Single-residue swaps in a helical minibinder against a CHRD domain-containing protein from Micrococcales

The binder covers a mixed surface on its target, a CHRD domain-containing protein from Micrococcales: a few strand residues, including a methionine and several histidines, ringed by loops rich in proline, glycine, alanine and small polar residues, with two aspartates among them. The sequence used may be one domain of the full protein. All structures and binding outcomes described here came from a structure prediction model; none was measured in a laboratory.

Target sequence: MKSHAFRTAAVATAIISLLGITAPAEAKPGAAPAIPLNTGQEVGPVHTGAGGSFTYTIDDDELCYTLTVRDLSAPAMAAHIHLASRNVAGGVVIPLEVDSGTDWTIDTCTTEDSAVLAAIESNPGDYYVNVHNADFPGGEVRGQLK

The binder was a 64-residue minibinder built from four helices.

Starting binder sequence: MTAEEVAEMMARAFSALFGPDWRERFEGMSEEEKARFGREAKRRIREEFPEAWRKFREFVRSLR

Predicted complex (target, then binder):
């Protein structure tokens, strides 16, 4: 009778659970660097502790992105890629998905006009990501693309 | 409209829907409660204050 073998098997099962890194970190070849989102990049004064990050890839008419926000002062109502240089507000180019809390991540792909995506890919510094809420209709966190 | 005018309009709509102390209550919510509140707030603004929602969207689309 080998009750020790059963307990050893349970420990091995627990070890597998301890390896439960659900998403191993993967480096995408040629991935663009993460774009910091913060209040300081907004044109108007925003003095909250909110922040976030944005990454994206473009392939013809496909935009894939990860949008992360932390500590928004109110629920997000909208997010977009906008056309403007640093320190300037500009119009909406691409709507982005948002979640309903103040801390979240959206990881998704969308089909867009390939000419629009090509323009972003060619001159990313002319575009920015912005997350809007009721308290900050002009945006609470902003990040210039690069 | 200016960003300040839009924010004031939205603040009035939120106060009407959720009471004038909604920010204080929101700050005390868990993350799950905040997410539920955000879903409900967006739904009710769209349904009960459609002009406020329209003006918010128009302001954002018109940024220059």

In the starting model, binder helix 1 placed V6 and A7 against the target's P137, and M10 and F14 against its A134. On helix 2, binder R23 formed a salt bridge with target D135, while F26 sat against target A74, P75 and T102. Helix 3 brought binder F37 to target P75, R39 to S100 and K42 to M77; binder E31 lay close to target D103, a residue of the same negative charge. On helix 4, binder W53 met target M77, F56 touched M77, N133 and P137, F59 reached P137, and V60 contacted H80 and H132. Just beyond that helix, the backbone of binder L63 hydrogen-bonded to the backbone of target G91. Each round below tested one swap on the reference, meaning the best design up to that point.

The first round tested V60→I on helix 4 of the binder, where the valine lay against target H80 and H132. The modelled interface improved by a large margin, and V60→I was carried forward into a new reference. The isoleucine was modelled against target H132, without the steady H80 contact. The count of neighbors therefore does not account for the gain; a likely reason is that the slightly larger hydrophobic side chain filled its surroundings better.

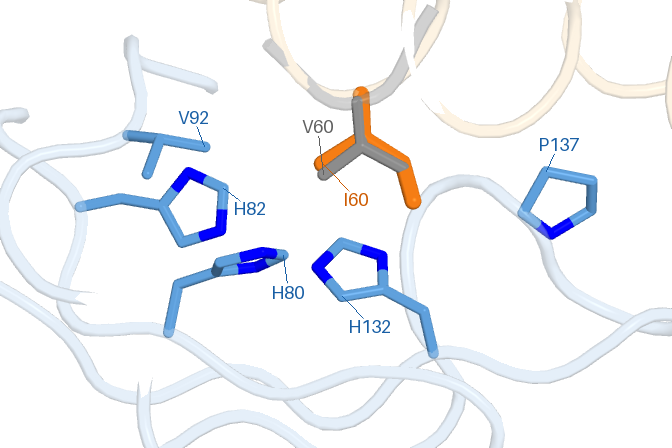
V60→I in close-up, with the old side chain gray, the new one orange and target residues H80, H82, V92, H132 and P137 blue. Only one of the repeated predictions is pictured each time, with dashes for its possible hydrogen bonds; the text goes by what most predictions agree on, which may be fewer bonds.

The next round took up K34→H on binder helix 3. The lysine had made only slight contact with target S100, G101 and T102. Predicted binding was weaker, and the reference was kept. The histidine formed a hydrogen bond to target T102 and rested against it, and binder F26 gained contact with target S73. Elsewhere, binder M10 lost its contact with target M77, and E31 its contact with D103. Those losses may have outweighed the new bond, though the model does not show which mattered.

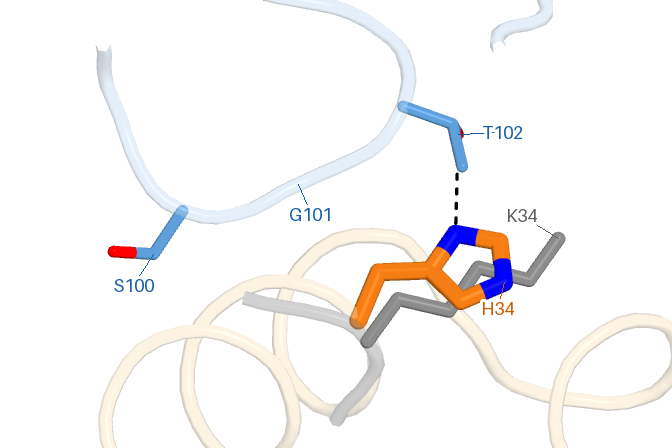
K34→H in close-up, with target residues S100, G101 and T102.

In the following round the swap was E31→D, also on binder helix 3. The glutamate had hydrogen-bonded to target T102 and lain against D103, despite the like charges. The change was computed to be neutral, and the reference stood. The aspartate stayed near target D103 but lost the bond to T102, and binder K42 no longer rested on target M77. Aspartate is shorter and keeps the negative charge, which probably explains both the lost reach and the persisting like-charge pairing. The hydrogen bond appeared to contribute little to the prediction.

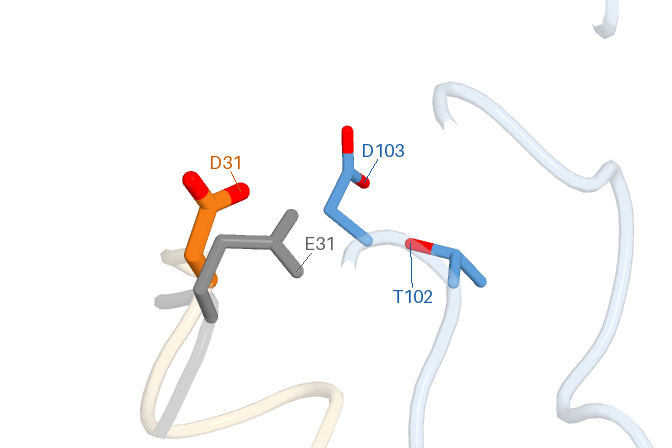
E31→D in close-up, with target residues T102 and D103.

R61→E came next, near the end of binder helix 4. The arginine had only grazed target V92. Predicted binding was essentially unchanged, so the swap was not adopted. The glutamate made no steady contact with the target. Reversing the charge probably mattered little because the original side chain was hardly engaged.

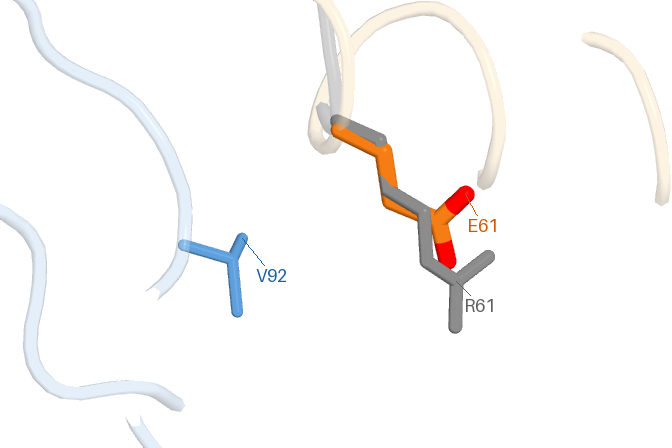
R61→E in close-up, with target residue V92.

Binder helix 2 was the site of the next round, W22→Y. The tryptophan had no steady contact with the target. The tyrosine version was predicted to bind better, and W22→Y joined V60→I in the reference. The new side chain came only lightly into contact with target D135. That touch is too slight to explain the result with confidence; the smaller aromatic ring, with its polar hydroxyl, may simply have suited the edge of the interface better.

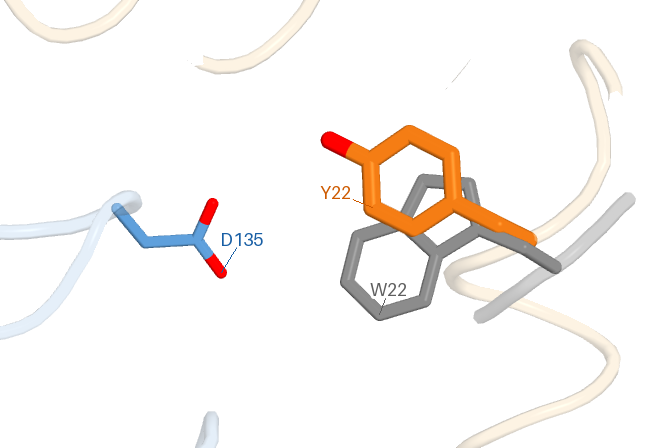
W22→Y in close-up, with target residue D135.

The swap G38→Q then placed a side chain on binder helix 3 where there had been none. The glycine had lain lightly against target P75 and S100. The change was computed to be strongly unfavorable, and the reference remained in place. The model gave no trustworthy placement for the variant, so no new contacts can be read. Glutamine is far bulkier than glycine, and a close approach to the target may have left no room for it.

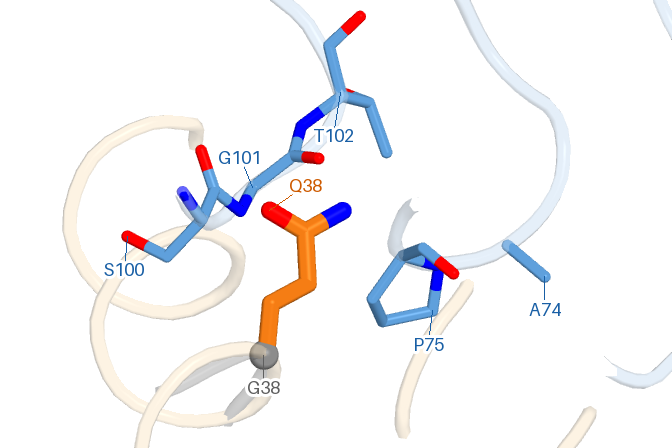
G38→Q in close-up, the variant laid onto the earlier design's pose, with target residues A74, P75, S100, G101 and T102.

Position 34 of the binder returned in the next round as K34→Y, the lysine having brushed target G101 and T102. Predicted binding was much weaker, and lysine was retained. Yet the tyrosine gained contacts: its side chain hydrogen-bonded to the backbone of target A74 and lay against A74, P75, G101 and T102. Meanwhile binder F26 lost its contact with target T102, and E31 its hydrogen bond to the same residue. The large aromatic side chain may have crowded its neighbors, particularly F26.

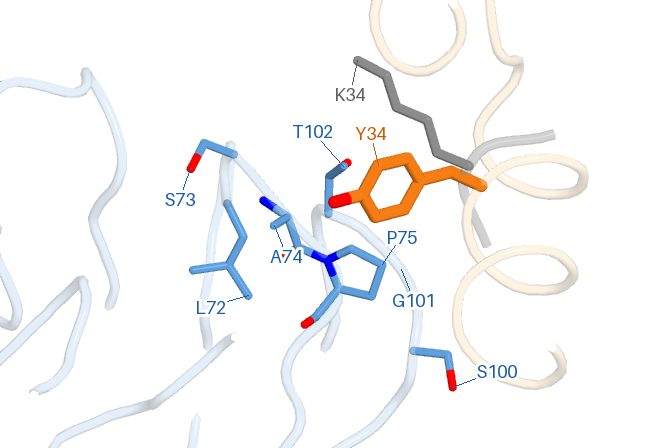
K34→Y in close-up, with target residues L72, S73, A74, P75, S100, G101 and T102.

A further round at binder position 22 tried Y22→I, replacing the tyrosine that lightly touched target D135. The modelled interface deteriorated sharply, and tyrosine stayed. No reliable arrangement of the complex emerged, leaving no contacts to compare. Isoleucine is hydrophobic and lacks both the aromatic ring and the hydroxyl, so it was probably less suited to a position beside a charged aspartate.

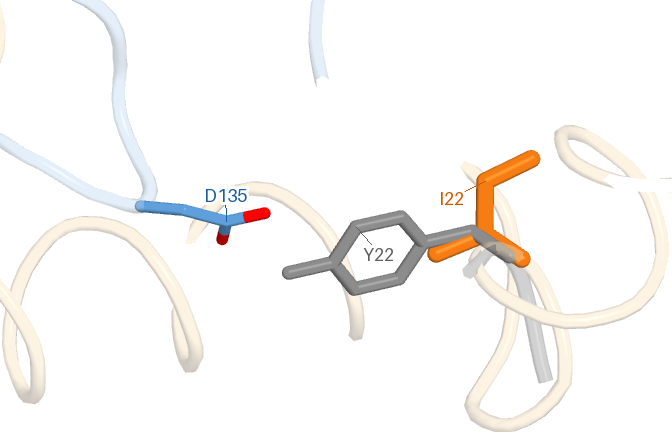
Y22→I in close-up, the variant laid onto the earlier design's pose, with target residue D135.

I60→Y revisited binder helix 4, where the isoleucine rested on target H132. The variant was predicted to bind far worse, and the reference was unaltered. The model could not place it confidently against the target. Tyrosine is larger than isoleucine and carries a polar hydroxyl; its bulk was the likelier problem in a spot that had taken the modest step from valine to isoleucine.

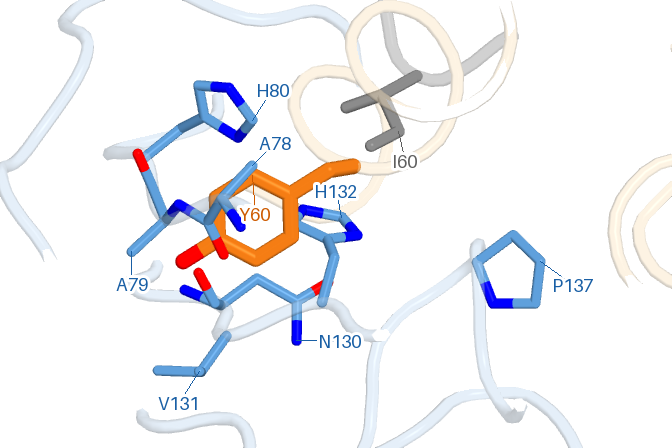
I60→Y in close-up, the variant laid onto the earlier design's pose, with target residues A78, A79, H80, N130, V131, H132 and P137.

On binder helix 3, the next swap was F37→R. The phenylalanine had lain against target P75. This was computed to be highly unfavorable, and F37 was kept. The prediction offered no dependable pose for the arginine variant. Exchanging an aromatic, hydrophobic side chain for a charged one probably cost the binder its hydrophobic contact with the proline.

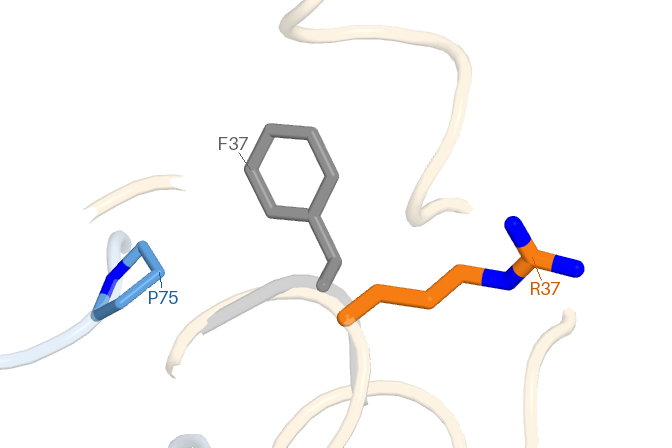
F37→R in close-up, the variant laid onto the earlier design's pose, with target residue P75.

I60→R put a positive charge at the helix 4 position where the binder's isoleucine met target H132. Predicted binding fell by a large margin, and isoleucine was retained. Again the complex was not modelled with confidence. Arginine is both longer than isoleucine and charged, and either property could have been poorly tolerated where a compact hydrophobic residue had been favored.

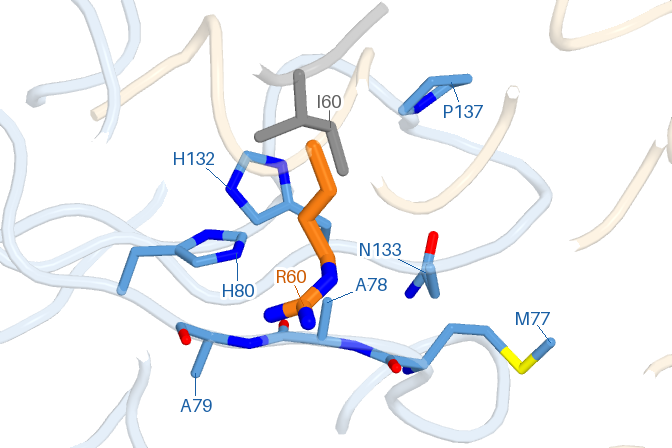
I60→R in close-up, the variant laid onto the earlier design's pose, with target residues M77, A78, A79, H80, H132, N133 and P137.

The swap K42→M followed on binder helix 3. The lysine had made light contact with target A76, M77 and V98. The methionine version was predicted to bind better and became the reference, now carrying V60→I, W22→Y and K42→M. The new side chain settled against target M77, while binder E31 lost its hydrogen bond to T102. An uncharged, hydrophobic side chain is a natural partner for another methionine, which probably explains the gain.

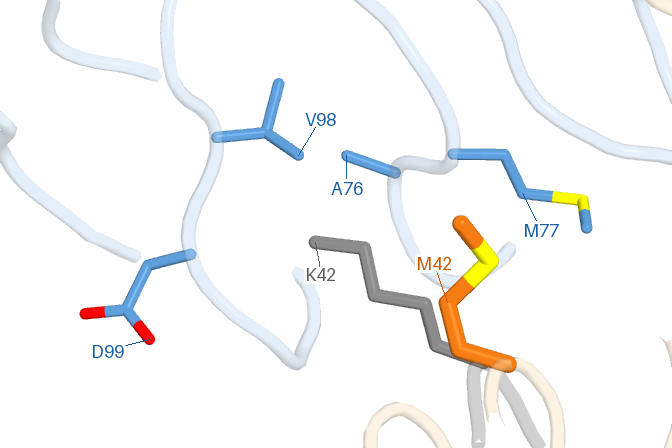
K42→M in close-up, with target residues A76, M77, V98 and D99.

Next, R23→Q altered the binder's salt bridge from helix 2 to target D135. The modelled interface deteriorated severely, and arginine remained. The variant's position on the target was left unresolved. Glutamine is polar but uncharged, so it could not have maintained the salt bridge, and that loss is the most plausible reason.

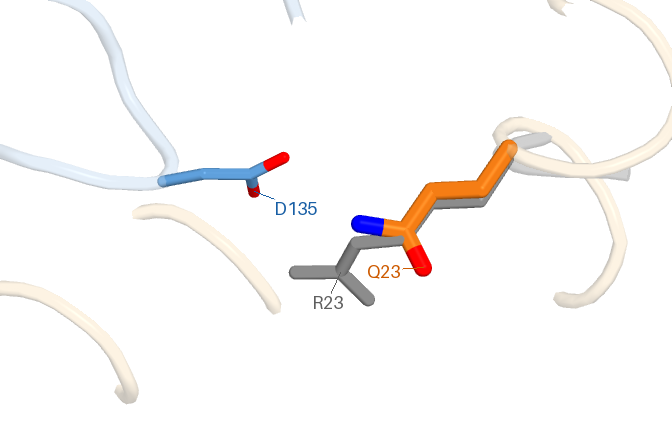
R23→Q in close-up, the variant laid onto the earlier design's pose, with target residue D135.

F56→G removed a large aromatic side chain from binder helix 4, one that had spanned target M77, N133 and P137. The result was computed to be strongly unfavorable, and phenylalanine was kept. No credible bound arrangement was returned. Glycine has no side chain with which to replace those contacts, which likely accounts for much of the loss.

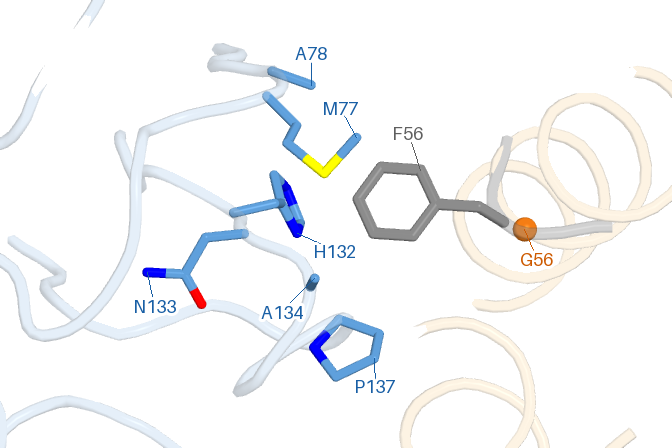
F56→G in close-up, the variant laid onto the earlier design's pose, with target residues M77, A78, H132, N133, A134 and P137.

In the next round R39→E reversed a charge on binder helix 3. The arginine had hydrogen-bonded to target S100 and lain against it. Predicted binding held steady, and the reference was not replaced. The glutamate kept only a slight contact with S100. Neither the positive charge nor the hydrogen bond seemed essential here.

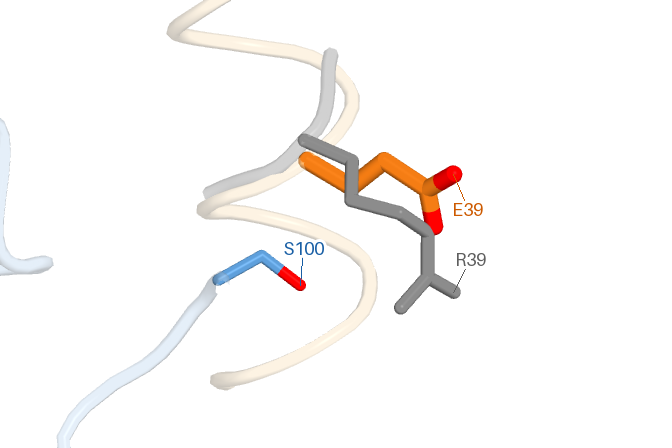
R39→E in close-up, with target residue S100.

F26→L tested the binder's helix 2 phenylalanine, which had contacted target A74, P75 and T102. The variant was predicted to bind far worse, so F26 was retained. The leucine still touched target P75 but lost A74 and T102. Binder K34 gained contact with T102, and F56 with H132, yet these did not rescue the prediction. Leucine is hydrophobic but smaller and not aromatic, and probably could not cover the same surface.

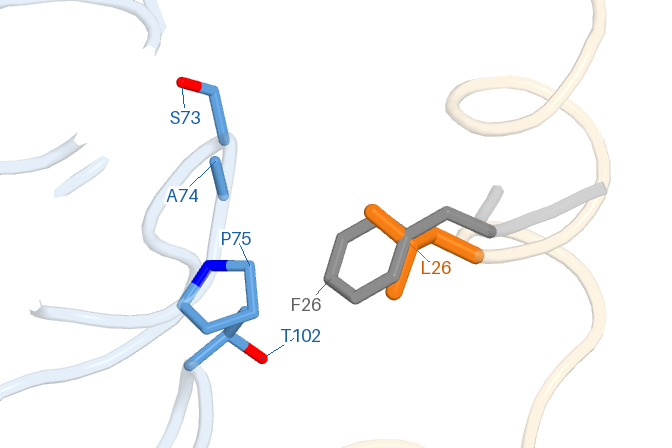
F26→L in close-up, with target residues S73, A74, P75 and T102.

Position 39 of the binder was examined again with R39→T, set against the same arginine and its hydrogen bond and contact with target S100. The modelled interface neither improved nor deteriorated appreciably, and arginine stayed. Threonine preserved a hydrogen bond to S100 without the broader contact. Its smaller size seemed to carry little penalty, in keeping with the result for glutamate.

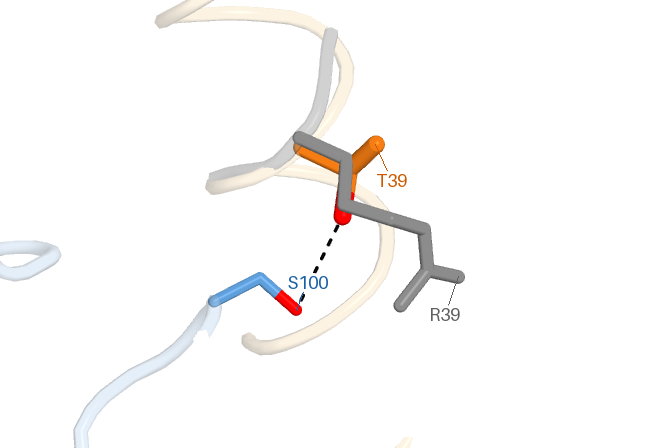
R39→T in close-up, with target residue S100.

On binder helix 1, A7→M enlarged a small residue that sat against target P137. Predicted binding dropped steeply, and the reference kept its alanine. The methionine touched both H132 and P137 of the target, but the whole binder shifted in the model. The longer side chain probably did not fit the original close approach, and its extra contact did not compensate.

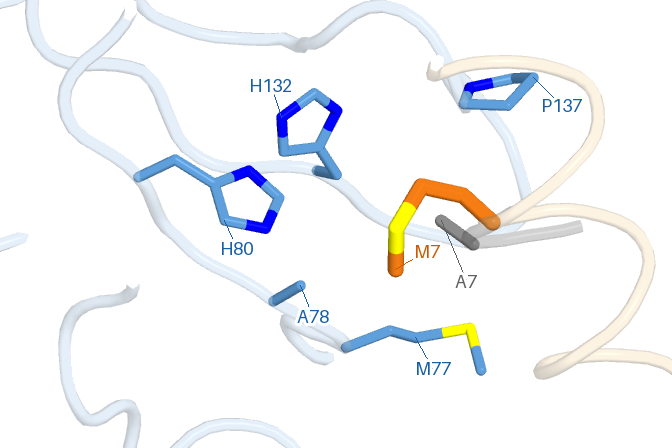
A7→M in close-up, the old binder laid onto the new pose, with target residues M77, A78, H80, H132 and P137.

V6→L was tried one turn away on the same helix, where the binder's valine also met target P137. The variant was predicted to bind worse, and valine was retained. Leucine kept the contact with P137, so the listed contacts do not explain the decline. Its slightly greater size may have fitted less well.

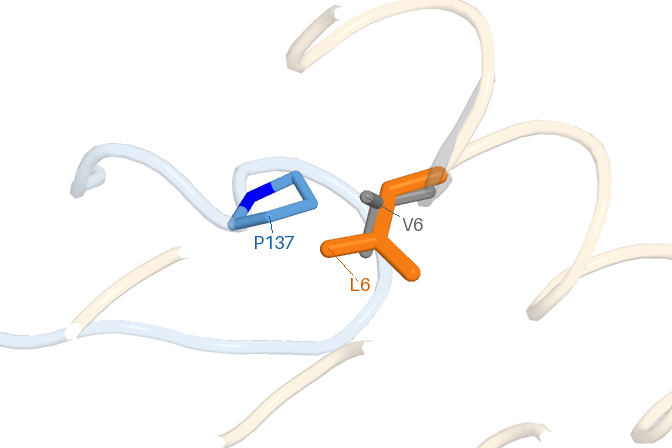
V6→L in close-up, with target residue P137.

The overall best design therefore carried V60→I, W22→Y and K42→M, and its predicted binding was far stronger than that of the starting binder. The model placed it confidently.

Final binder sequence: MTAEEVAEMMARAFSALFGPDYRERFEGMSEEEKARFGREAMRRIREEFPEAWRKFREFIRSLR

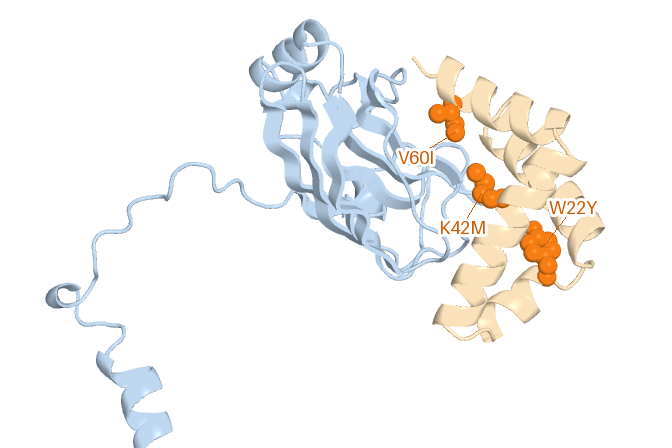
The whole final complex, with the target pale blue, the binder pale orange and the side chains that differ from the start shown as orange spheres.

Taken together, the predictions favored a binder that met this target with a largely hydrophobic face, held by one well-placed positive charge. Around target P75, they favored phenylalanine at binder positions 26 and 37: leucine was too little at 26, and arginine was unsuitable at 37. Phenylalanine at 56 appeared equally important for covering target M77, N133 and P137, although only its complete removal was tested. At position 42, methionine was favored over lysine opposite target M77.

Size mattered as much as hydrophobicity. Near target H80 and H132, position 60 favored isoleucine over valine, but tyrosine and arginine were both strongly disfavored. Beside target P137, the predictions favored keeping alanine at position 7 and valine at position 6, since larger hydrophobic residues were worse at each. Glycine at 38 was likewise favored over glutamine, close to target P75 and S100.

Charge counted most at target D135, where arginine at binder position 23 was strongly favored over neutral glutamine. Nearby, tyrosine at position 22 did better than tryptophan or isoleucine, though its faint contact leaves the reason uncertain. Position 34 favored lysine over histidine or tyrosine, even though both replacements gained contacts with the target. More contacts at one residue were thus no guarantee of a better prediction when neighboring contacts were lost.

Other positions were more permissive. Arginine, glutamate and threonine performed alike at position 39 beside target S100, as did glutamate and aspartate at 31 near D103, and arginine and glutamate at 61 near V92. The predictions therefore favored leaving the hydrophobic core and the D135 salt bridge intact, avoiding bulk where the helices run close to the target, and using these tolerant positions for any further variation.